# A nanobody against an Actinomycetota anti-sigma factor

The surface covered by this nanobody consisted of neighbouring strands of an Actinomycetota anti-sigma factor, a short proline-bearing loop and the stretch near the C-terminus. It mixed exposed hydrophobic side chains with charged ones.

Target sequence: MSPSSPVTADRTEVEFPASAGFRHVGMLVLGGVASRFELPLDRVDDLLLAVESVLLQETPASTIRLEAKAAPTGLRVVLGSFSAATLADPSLRRVLDRLVDEIVDRPGGDETAIELFVAAAYRDGA

Starting nanobody: QVQLQESGGGLVQAGGSLRLSCAVSGSDVSIGAADWYRQAPGKQRELVASLSFYDSTYYADSVKGRFTITRDNAKNTVYLQMNSLKPEDTAVYYCHAILLRTSTGRLVDVYWGQGTQVTVSS

Structure prediction before any mutation:
Amino acid sequence: MSPSSPVTADRTEVEFPASAGFRHVGMLVLGGVASRFELPLDRVDDLLLAVESVLLQETPASTIRLEAKAAPTGLRVVLGSFSAATLADPSLRRVLDRLVDEIVDRPGGDETAIELFVAAAYRDGA
Amino acid sequence: QVQLQESGGGLVQAGGSLRLSCAVSGSDVSIGAADWYRQAPGKQRELVASLSFYDSTYYADSVKGRFTITRDNAKNTVYLQMNSLKPEDTAVYYCHAILLRTSTGRLVDVYWGQGTQVTVSS
């Protein structure tokens, strides 16, 4: 039988300068991770827009850390280089609530992080 | 009201087997896809197995060949069959369920189980 690869999960971690010229690096990494899975394109676009909305926030950090985890069930991103106050901004939260299926605040550990997840399924329009 | 119930954990000797269950109850709700995660003390939560909407599966390398994820749509339940268990499999296991409206097939919600302890003694 010809080998056909089972669907695999991917974990990619990247750190890039916080300056505006490098933010596209995070977006390219996410696009690359998502392309290896059969995720609906509009769900990938939703997560990319959500991540971009976070990346546009100001941070005093010199670098931004991004971890992407993709599986057949969906795509998960953790962003850890922003302050809790920035991540709590109501305007940002409204955008995220419209785009992603799960938001988890991670105040524990060494730094504040936000985790975003979109399922590989079309949302109920009701 | 939607409820998710995990079961099947416990203490088992190395080389033994356990079957974890993740069951959903609720009107017009079904499990479309699911993951099993685990978290051992002092470690980050890691993805162990996934079952997609189209029955594609994923297994972490550390469990491949030993663990099997399956579903029973009549019972609205996803299972993780764990065979040839090793002490390093000791962790709290979490079901992560992606719920669909049965009538439309559209995403309703995403749920985490409360966790069930699996302990493998040598």

All structures and binding effects described here were computed, and none was measured. Numbering is sequential along each chain and follows no antibody scheme.

At the start, CDR1 and CDR2 met the target loop at Pro72 and Thr73. CDR3 crossed target Phe117 and Ala119 and ran alongside the tail from Tyr122 to Asp124.

## The Pro72 loop and the C-terminal tail

Round 1 combined Thr57Ala and Tyr58Asp in CDR2. The variant was predicted to bind less avidly than the starting design, then the running best. Thr57 had made no lasting contact, whereas Tyr58 had rested against target Thr8, Ala9 and Pro72. The variant could not be placed reliably. Trading that ring for a small carboxylate was the likelier cause, though neither substitution was tested alone.

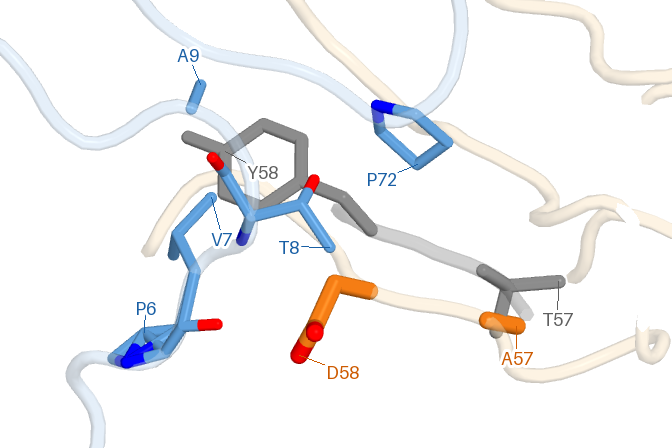
Tyr58Asp and Thr57Ala near target Thr8, Ala9 and Pro72, with old side chains gray, new ones orange and target residues blue. Only one of the repeated predictions is pictured each time, with dashes for its possible hydrogen bonds; a bond that most other predictions lack is treated as absent in the text.

Round 2 paired Leu51Phe with Leu107Phe and was modelled as a worse binder than the running best. Leu51 had only grazed target Thr73, but Leu107 in CDR3 had packed against target Ala119 and Arg123 while its backbone hydrogen-bonded to Tyr122 and Asp124. No dependable pose emerged; either ring may have been too bulky.

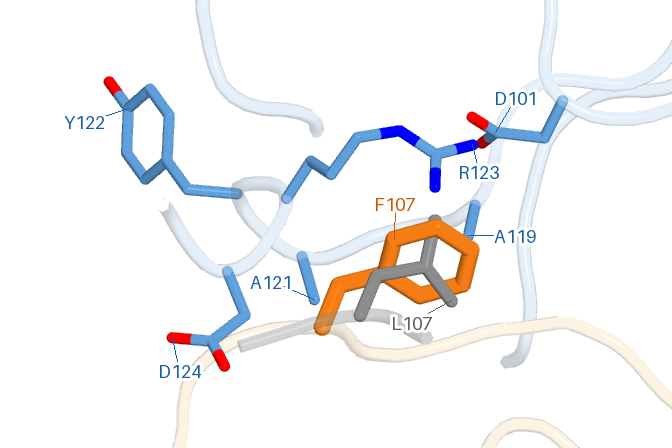
Leu107Phe among target Ala119, Tyr122, Arg123 and Asp124.

Round 3, Ala33Lys in CDR1, was one to drop, with weaker predicted binding. Alanine had just reached target Thr73, and the variant's placement was uncertain. A long, charged side chain probably lacked room beside that loop.

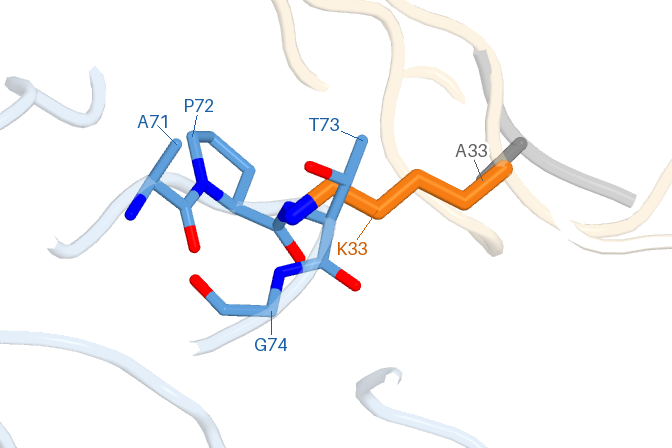
Ala33Lys, overlaid on the earlier pose, beside target Pro72 and Thr73.

In round 4, Arg101Gly lost predicted affinity. This CDR3 arginine had formed a salt bridge with target Asp124. Glycine left no convincing pose, plausibly because it removed the charge and made the loop more flexible.

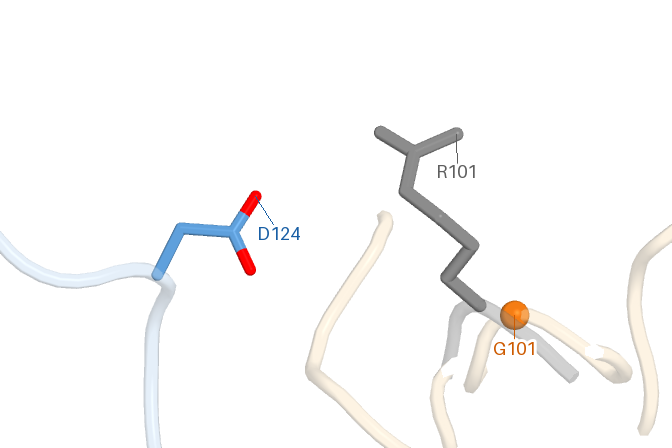
Arg101Gly beside target Asp124.

With Ala34Ser and Arg101Phe present in round 5, the binder's hold was expected to loosen. Ala34 had only brushed target Thr73, and the new complex was poorly defined. Phenylalanine could not replace the salt bridge to target Asp124, though serine may also have contributed.

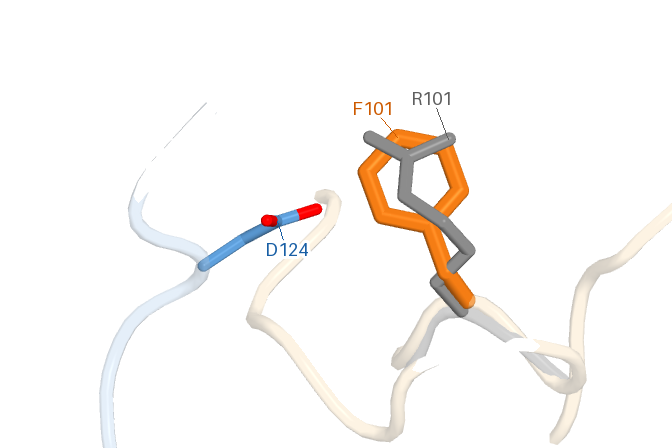
Arg101Phe, overlaid on the earlier pose, near target Asp124.

Round 6 tried Ala34Leu alone, which was predicted to bind less avidly than the running best. Alanine's marginal contact with target Thr73 explained little, and leucine gave no reliable pose. The extra bulk may have disturbed CDR1.

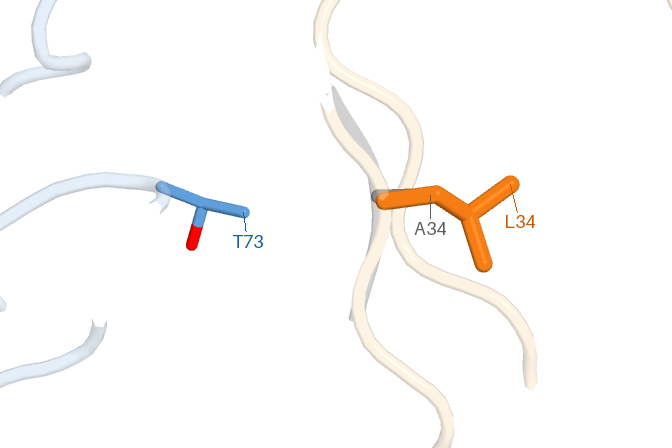
Ala34Leu next to target Thr73.

Round 7, Leu51Met with Arg106Ser, was a worse binder in the prediction. Binder Arg106 had lain along target Tyr122, Arg123 and Asp124 and hydrogen-bonded to the Arg123 backbone. Serine was presumably too short for this, but with two substitutions and no trustworthy pose, the cause stayed open.

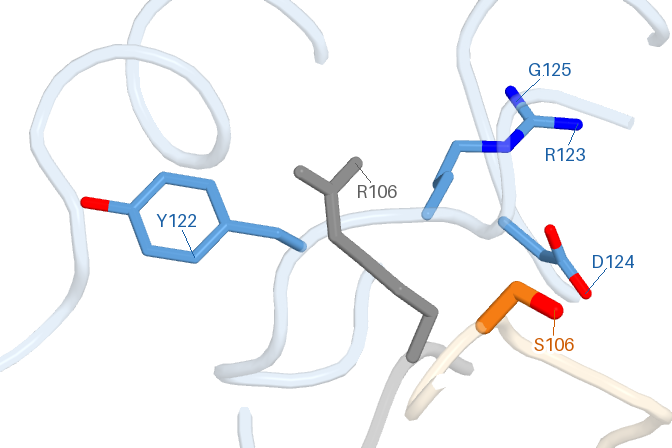
Arg106Ser, overlaid on the earlier pose, alongside target Tyr122, Arg123 and Asp124.

## The Phe117 patch and its rim

Round 8 combined Asp28Ser and Ile98Leu: a keeper, predicted to bind better. Binder position 28 made no consistent contact before or after. Leu98 in CDR3 kept isoleucine's packing on target Thr73 and Ala119 but lost Phe117. Elsewhere, binder Tyr37 gained a hydrogen bond to target Arg76, and binder His96 and Val110 settled against target Glu102 and Asp101, respectively, while binder Phe53 left target Ala120. This suggested a small reseating, attributable to neither substitution alone. Both were carried forward.

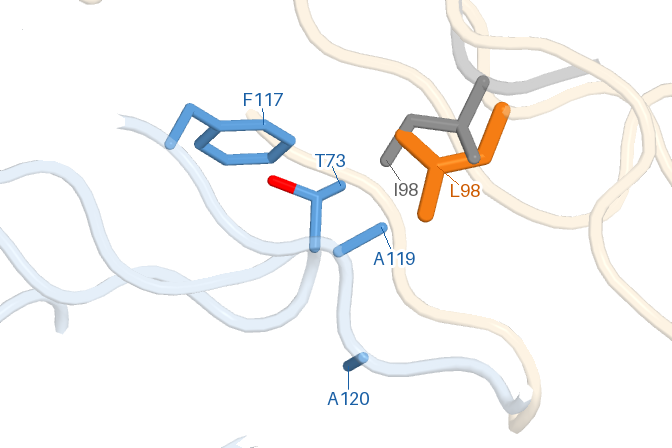
Ile98Leu among target Thr73, Phe117 and Ala119.

In round 9, the Leu51Ile and Phe53Ile variant gained predicted affinity and became the running best. The faint contact of binder position 51 moved from target Thr73 to Pro72, position 53 had no stable partner either way, and the bond from binder Tyr37 to target Arg76 disappeared. The contacts did not explain the gain.

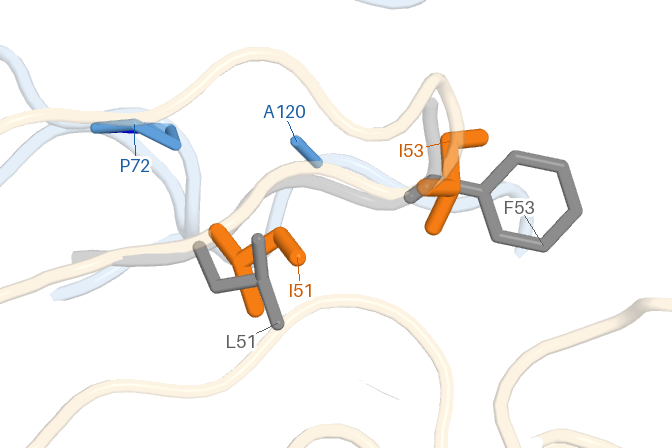
Leu51Ile and Phe53Ile with target Pro72 and Ala120.

With Tyr54Ser in round 10, the binder's grip was expected to stay about the same. Neither side chain engaged the target steadily, so this CDR2 ring apparently added little. The running best kept tyrosine.

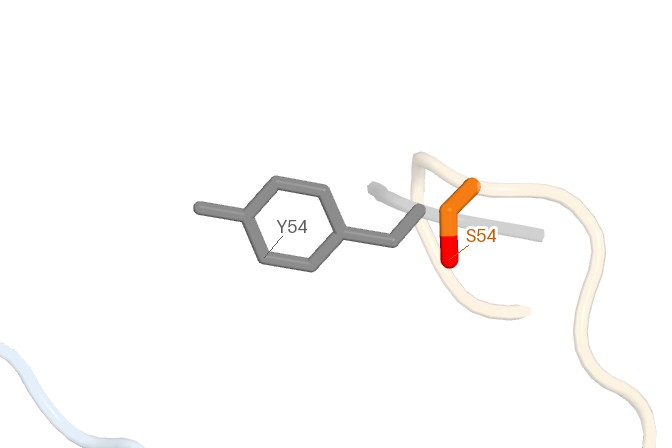
Tyr54Ser, with no target residue near enough to draw.

Round 11 tried Ala33Gly, which was predicted to bind more avidly and was carried forward. Ala33 had by now packed against target Thr73, which glycine only skimmed. Binder Tyr37 regained target Arg76, binder Leu98 reached target Phe117, and binder Thr104 hydrogen-bonded to target Asp124. Removing the methyl group may have let the binder seat better, consistent with the earlier loss from lysine.

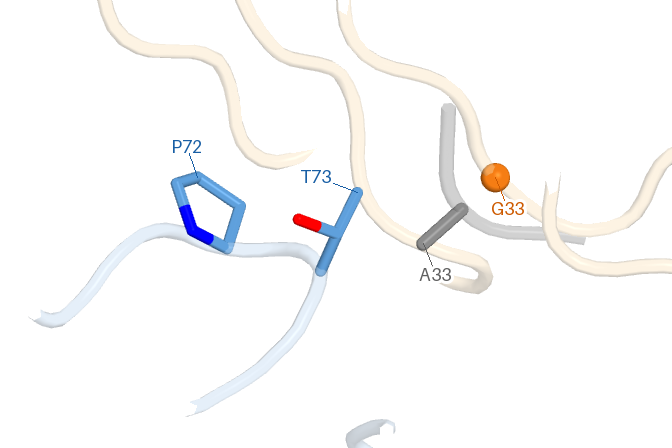
Ala33Gly beside target Pro72 and Thr73.

Round 12, Ser50Arg in CDR2, was modelled as a far worse binder than the running best. Serine had sat against target Pro72. The variant adopted a different pose, with arginine against target Leu48 and salt-bridged to Glu52. The original site probably could not accommodate so long a side chain.

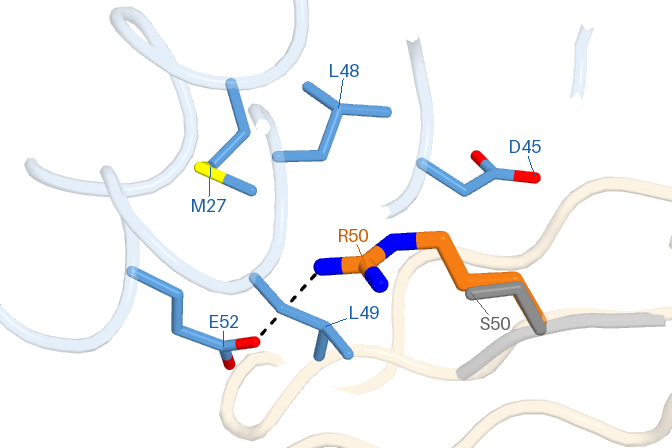
Ser50Arg near target Leu48 and Glu52, with the old binder overlaid on the new pose.

## Around target Arg76, Glu102 and Asp124

Round 13, His96Ala in CDR3, was one to drop, with far weaker predicted binding. Histidine had hydrogen-bonded to target Glu102 and leaned on Phe117; alanine did neither. Binder Val110 also lost target Asp101. Binder Arg45 gained a salt bridge to target Glu115, but beside the like-charged target Arg106, and apparently could not compensate.

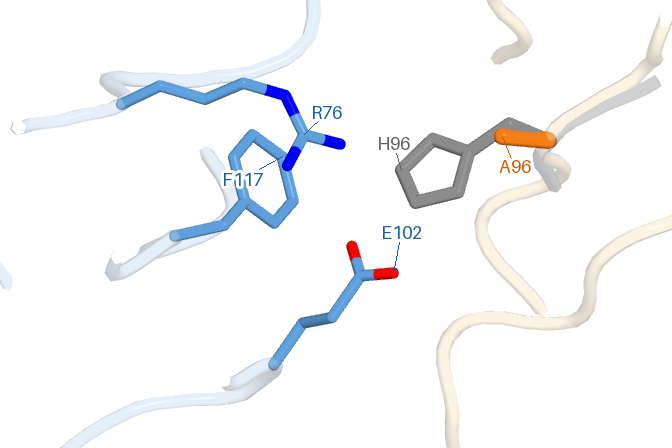
His96Ala facing target Arg76, Glu102 and Phe117.

In round 14, Ile51Pro with Arg101Ile lost a great deal of predicted affinity. No credible pose remained. Ile51 had only brushed target Pro72 and Thr73, but proline may have distorted the CDR2 backbone, while isoleucine at 101 could not pair with the charge of target Asp124. Their shares were inseparable.

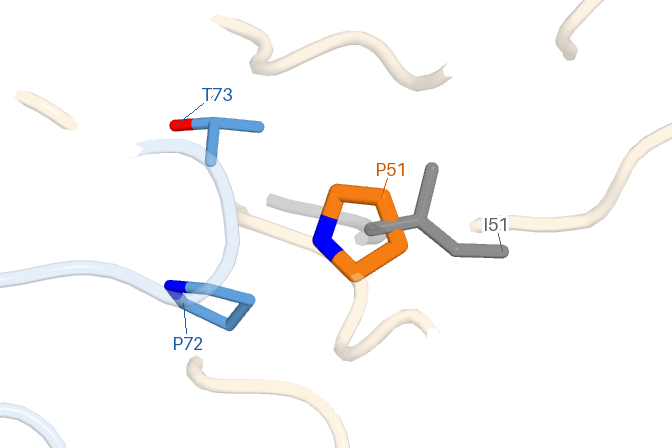
Ile51Pro, overlaid on the earlier pose, near target Pro72 and Thr73.

With His96Lys and Arg101His in round 15, the hold was expected to loosen greatly. Lys96 kept target Phe117 and formed a salt bridge with Glu102, but brought positive charge close to target Arg76. His101 scarcely reached target Asp124, and binder Thr104 lost its bond there. Repulsion and a weakened grip on the tail could both have mattered.

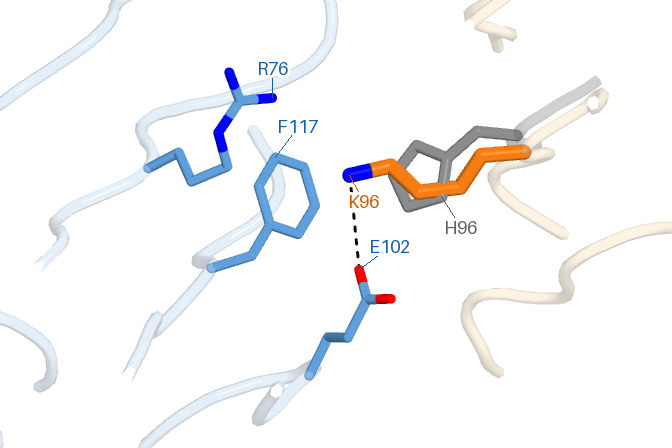
His96Lys among target Arg76, Glu102 and Phe117.

Round 16 tested Arg101Asp, which was predicted to bind less avidly than the running best. The salt bridge to target Asp124 became a pairing of like charges, and binder Thor104 again lost its hydrogen bond. Like every earlier replacement here, this fitted a preference for positive charge.

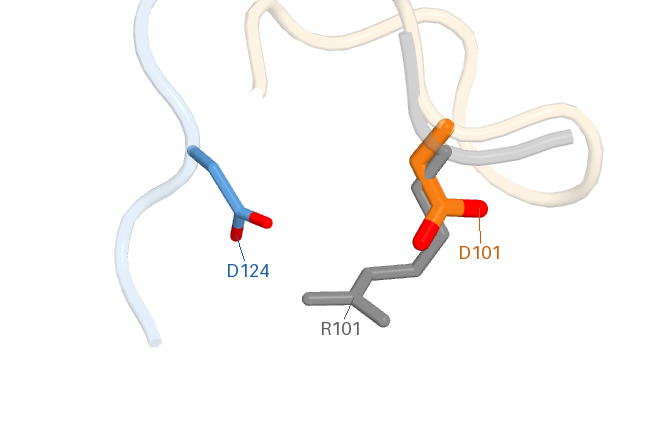
Binder Arg101Asp opposite target Asp124.

Round 17, Asp35Glu with Thr57Ala, was computed to be a worse binder. Glu35 in CDR1 retained the hydrogen bond and packing with target Thr73 and added a salt bridge to Arg76. Position 57 still only grazed target Pro72, while binder Ser50 slid from Pro72 to Thr73. The longer acid may have shifted the fit, but the contacts gave no clear explanation.

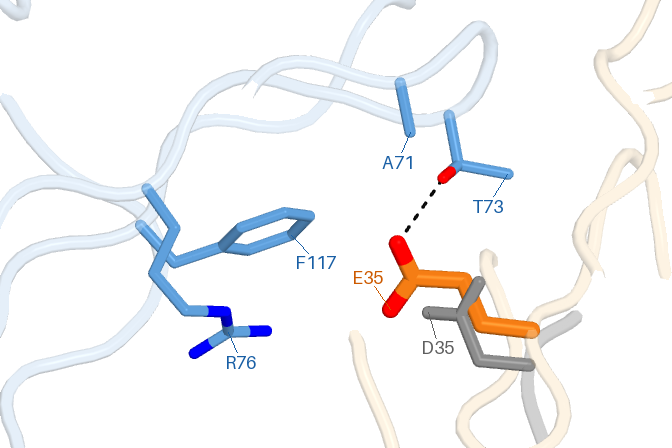
Asp35Glu with target Thr73 and Arg76.

Round 18, Val110Asp in CDR3, was a discard, predicted to bind far worse. Valine had packed against target Asp101 and Phe117. Aspartate kept Phe117 but put negative charge near target Glu102, which lost its hydrogen bond with binder His96. Repulsion at this acidic edge was the likely cause.

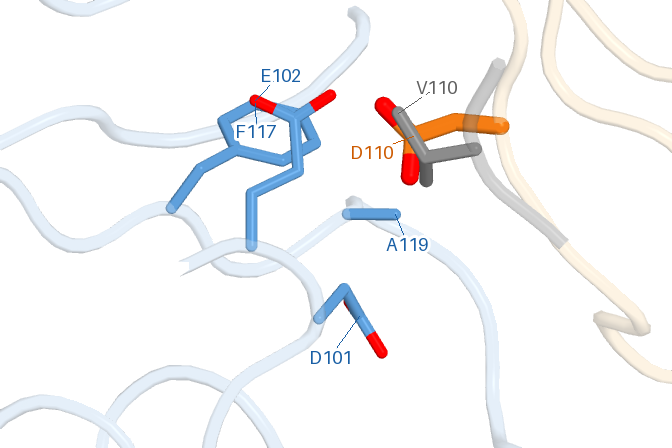
Val110Asp among target Asp101, Glu102 and Phe117.

## The whole interface

The best design came from round 11 and carried Asp28Ser, Ala33Gly, Leu51Ile, Phe53Ile and Ile98Leu. It was predicted to bind far better than the start, with moderate confidence in its modelled interface.

Final nanobody: QVQLQESGGGLVQAGGSLRLSCAVSGSSVSIGGADWYRQAPGKQRELVASISIYDSTYYADSVKGRFTITRDNAKNTVYLQMNSLKPEDTAVYYCHALLLRTSTGRLVDVYWGQGTQVTVSS

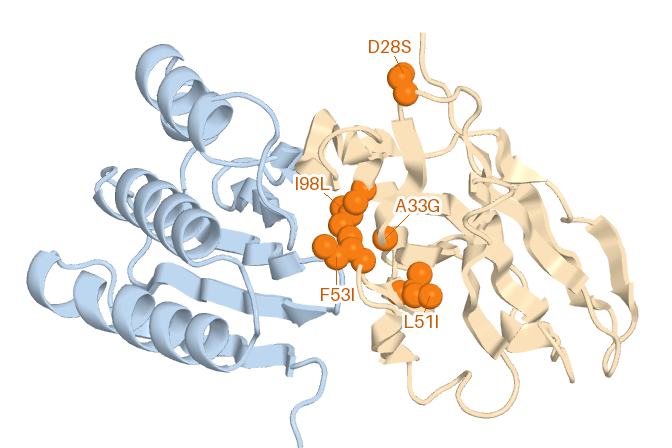
The final complex, with the target pale blue, the binder pale orange and side chains differing from the start as orange spheres.

The predictions favored a CDR3 that covered target Phe117 with His96 and the aliphatic Leu98 and Val110, while binder His96 and Trp112 hydrogen-bonded to target Glu102. Along the target's tail, they favored a positive Arg101 opposite Asp124, supported by binder Thr104, the long Arg106 and the backbone pairing of Leu107. Around target Pro72 and Thr73, they favored small binder residues at 33, 34 and 50, alongside Asp35 and the aromatic Tyr58, with Tyr37 reaching target Arg76.

They disfavored bulk beside that loop, acids facing target Glu102 or Asp124, and removal of binder His96 or Arg101. A new salt bridge was no assurance of improvement, since every variant that gained one was predicted to bind worse.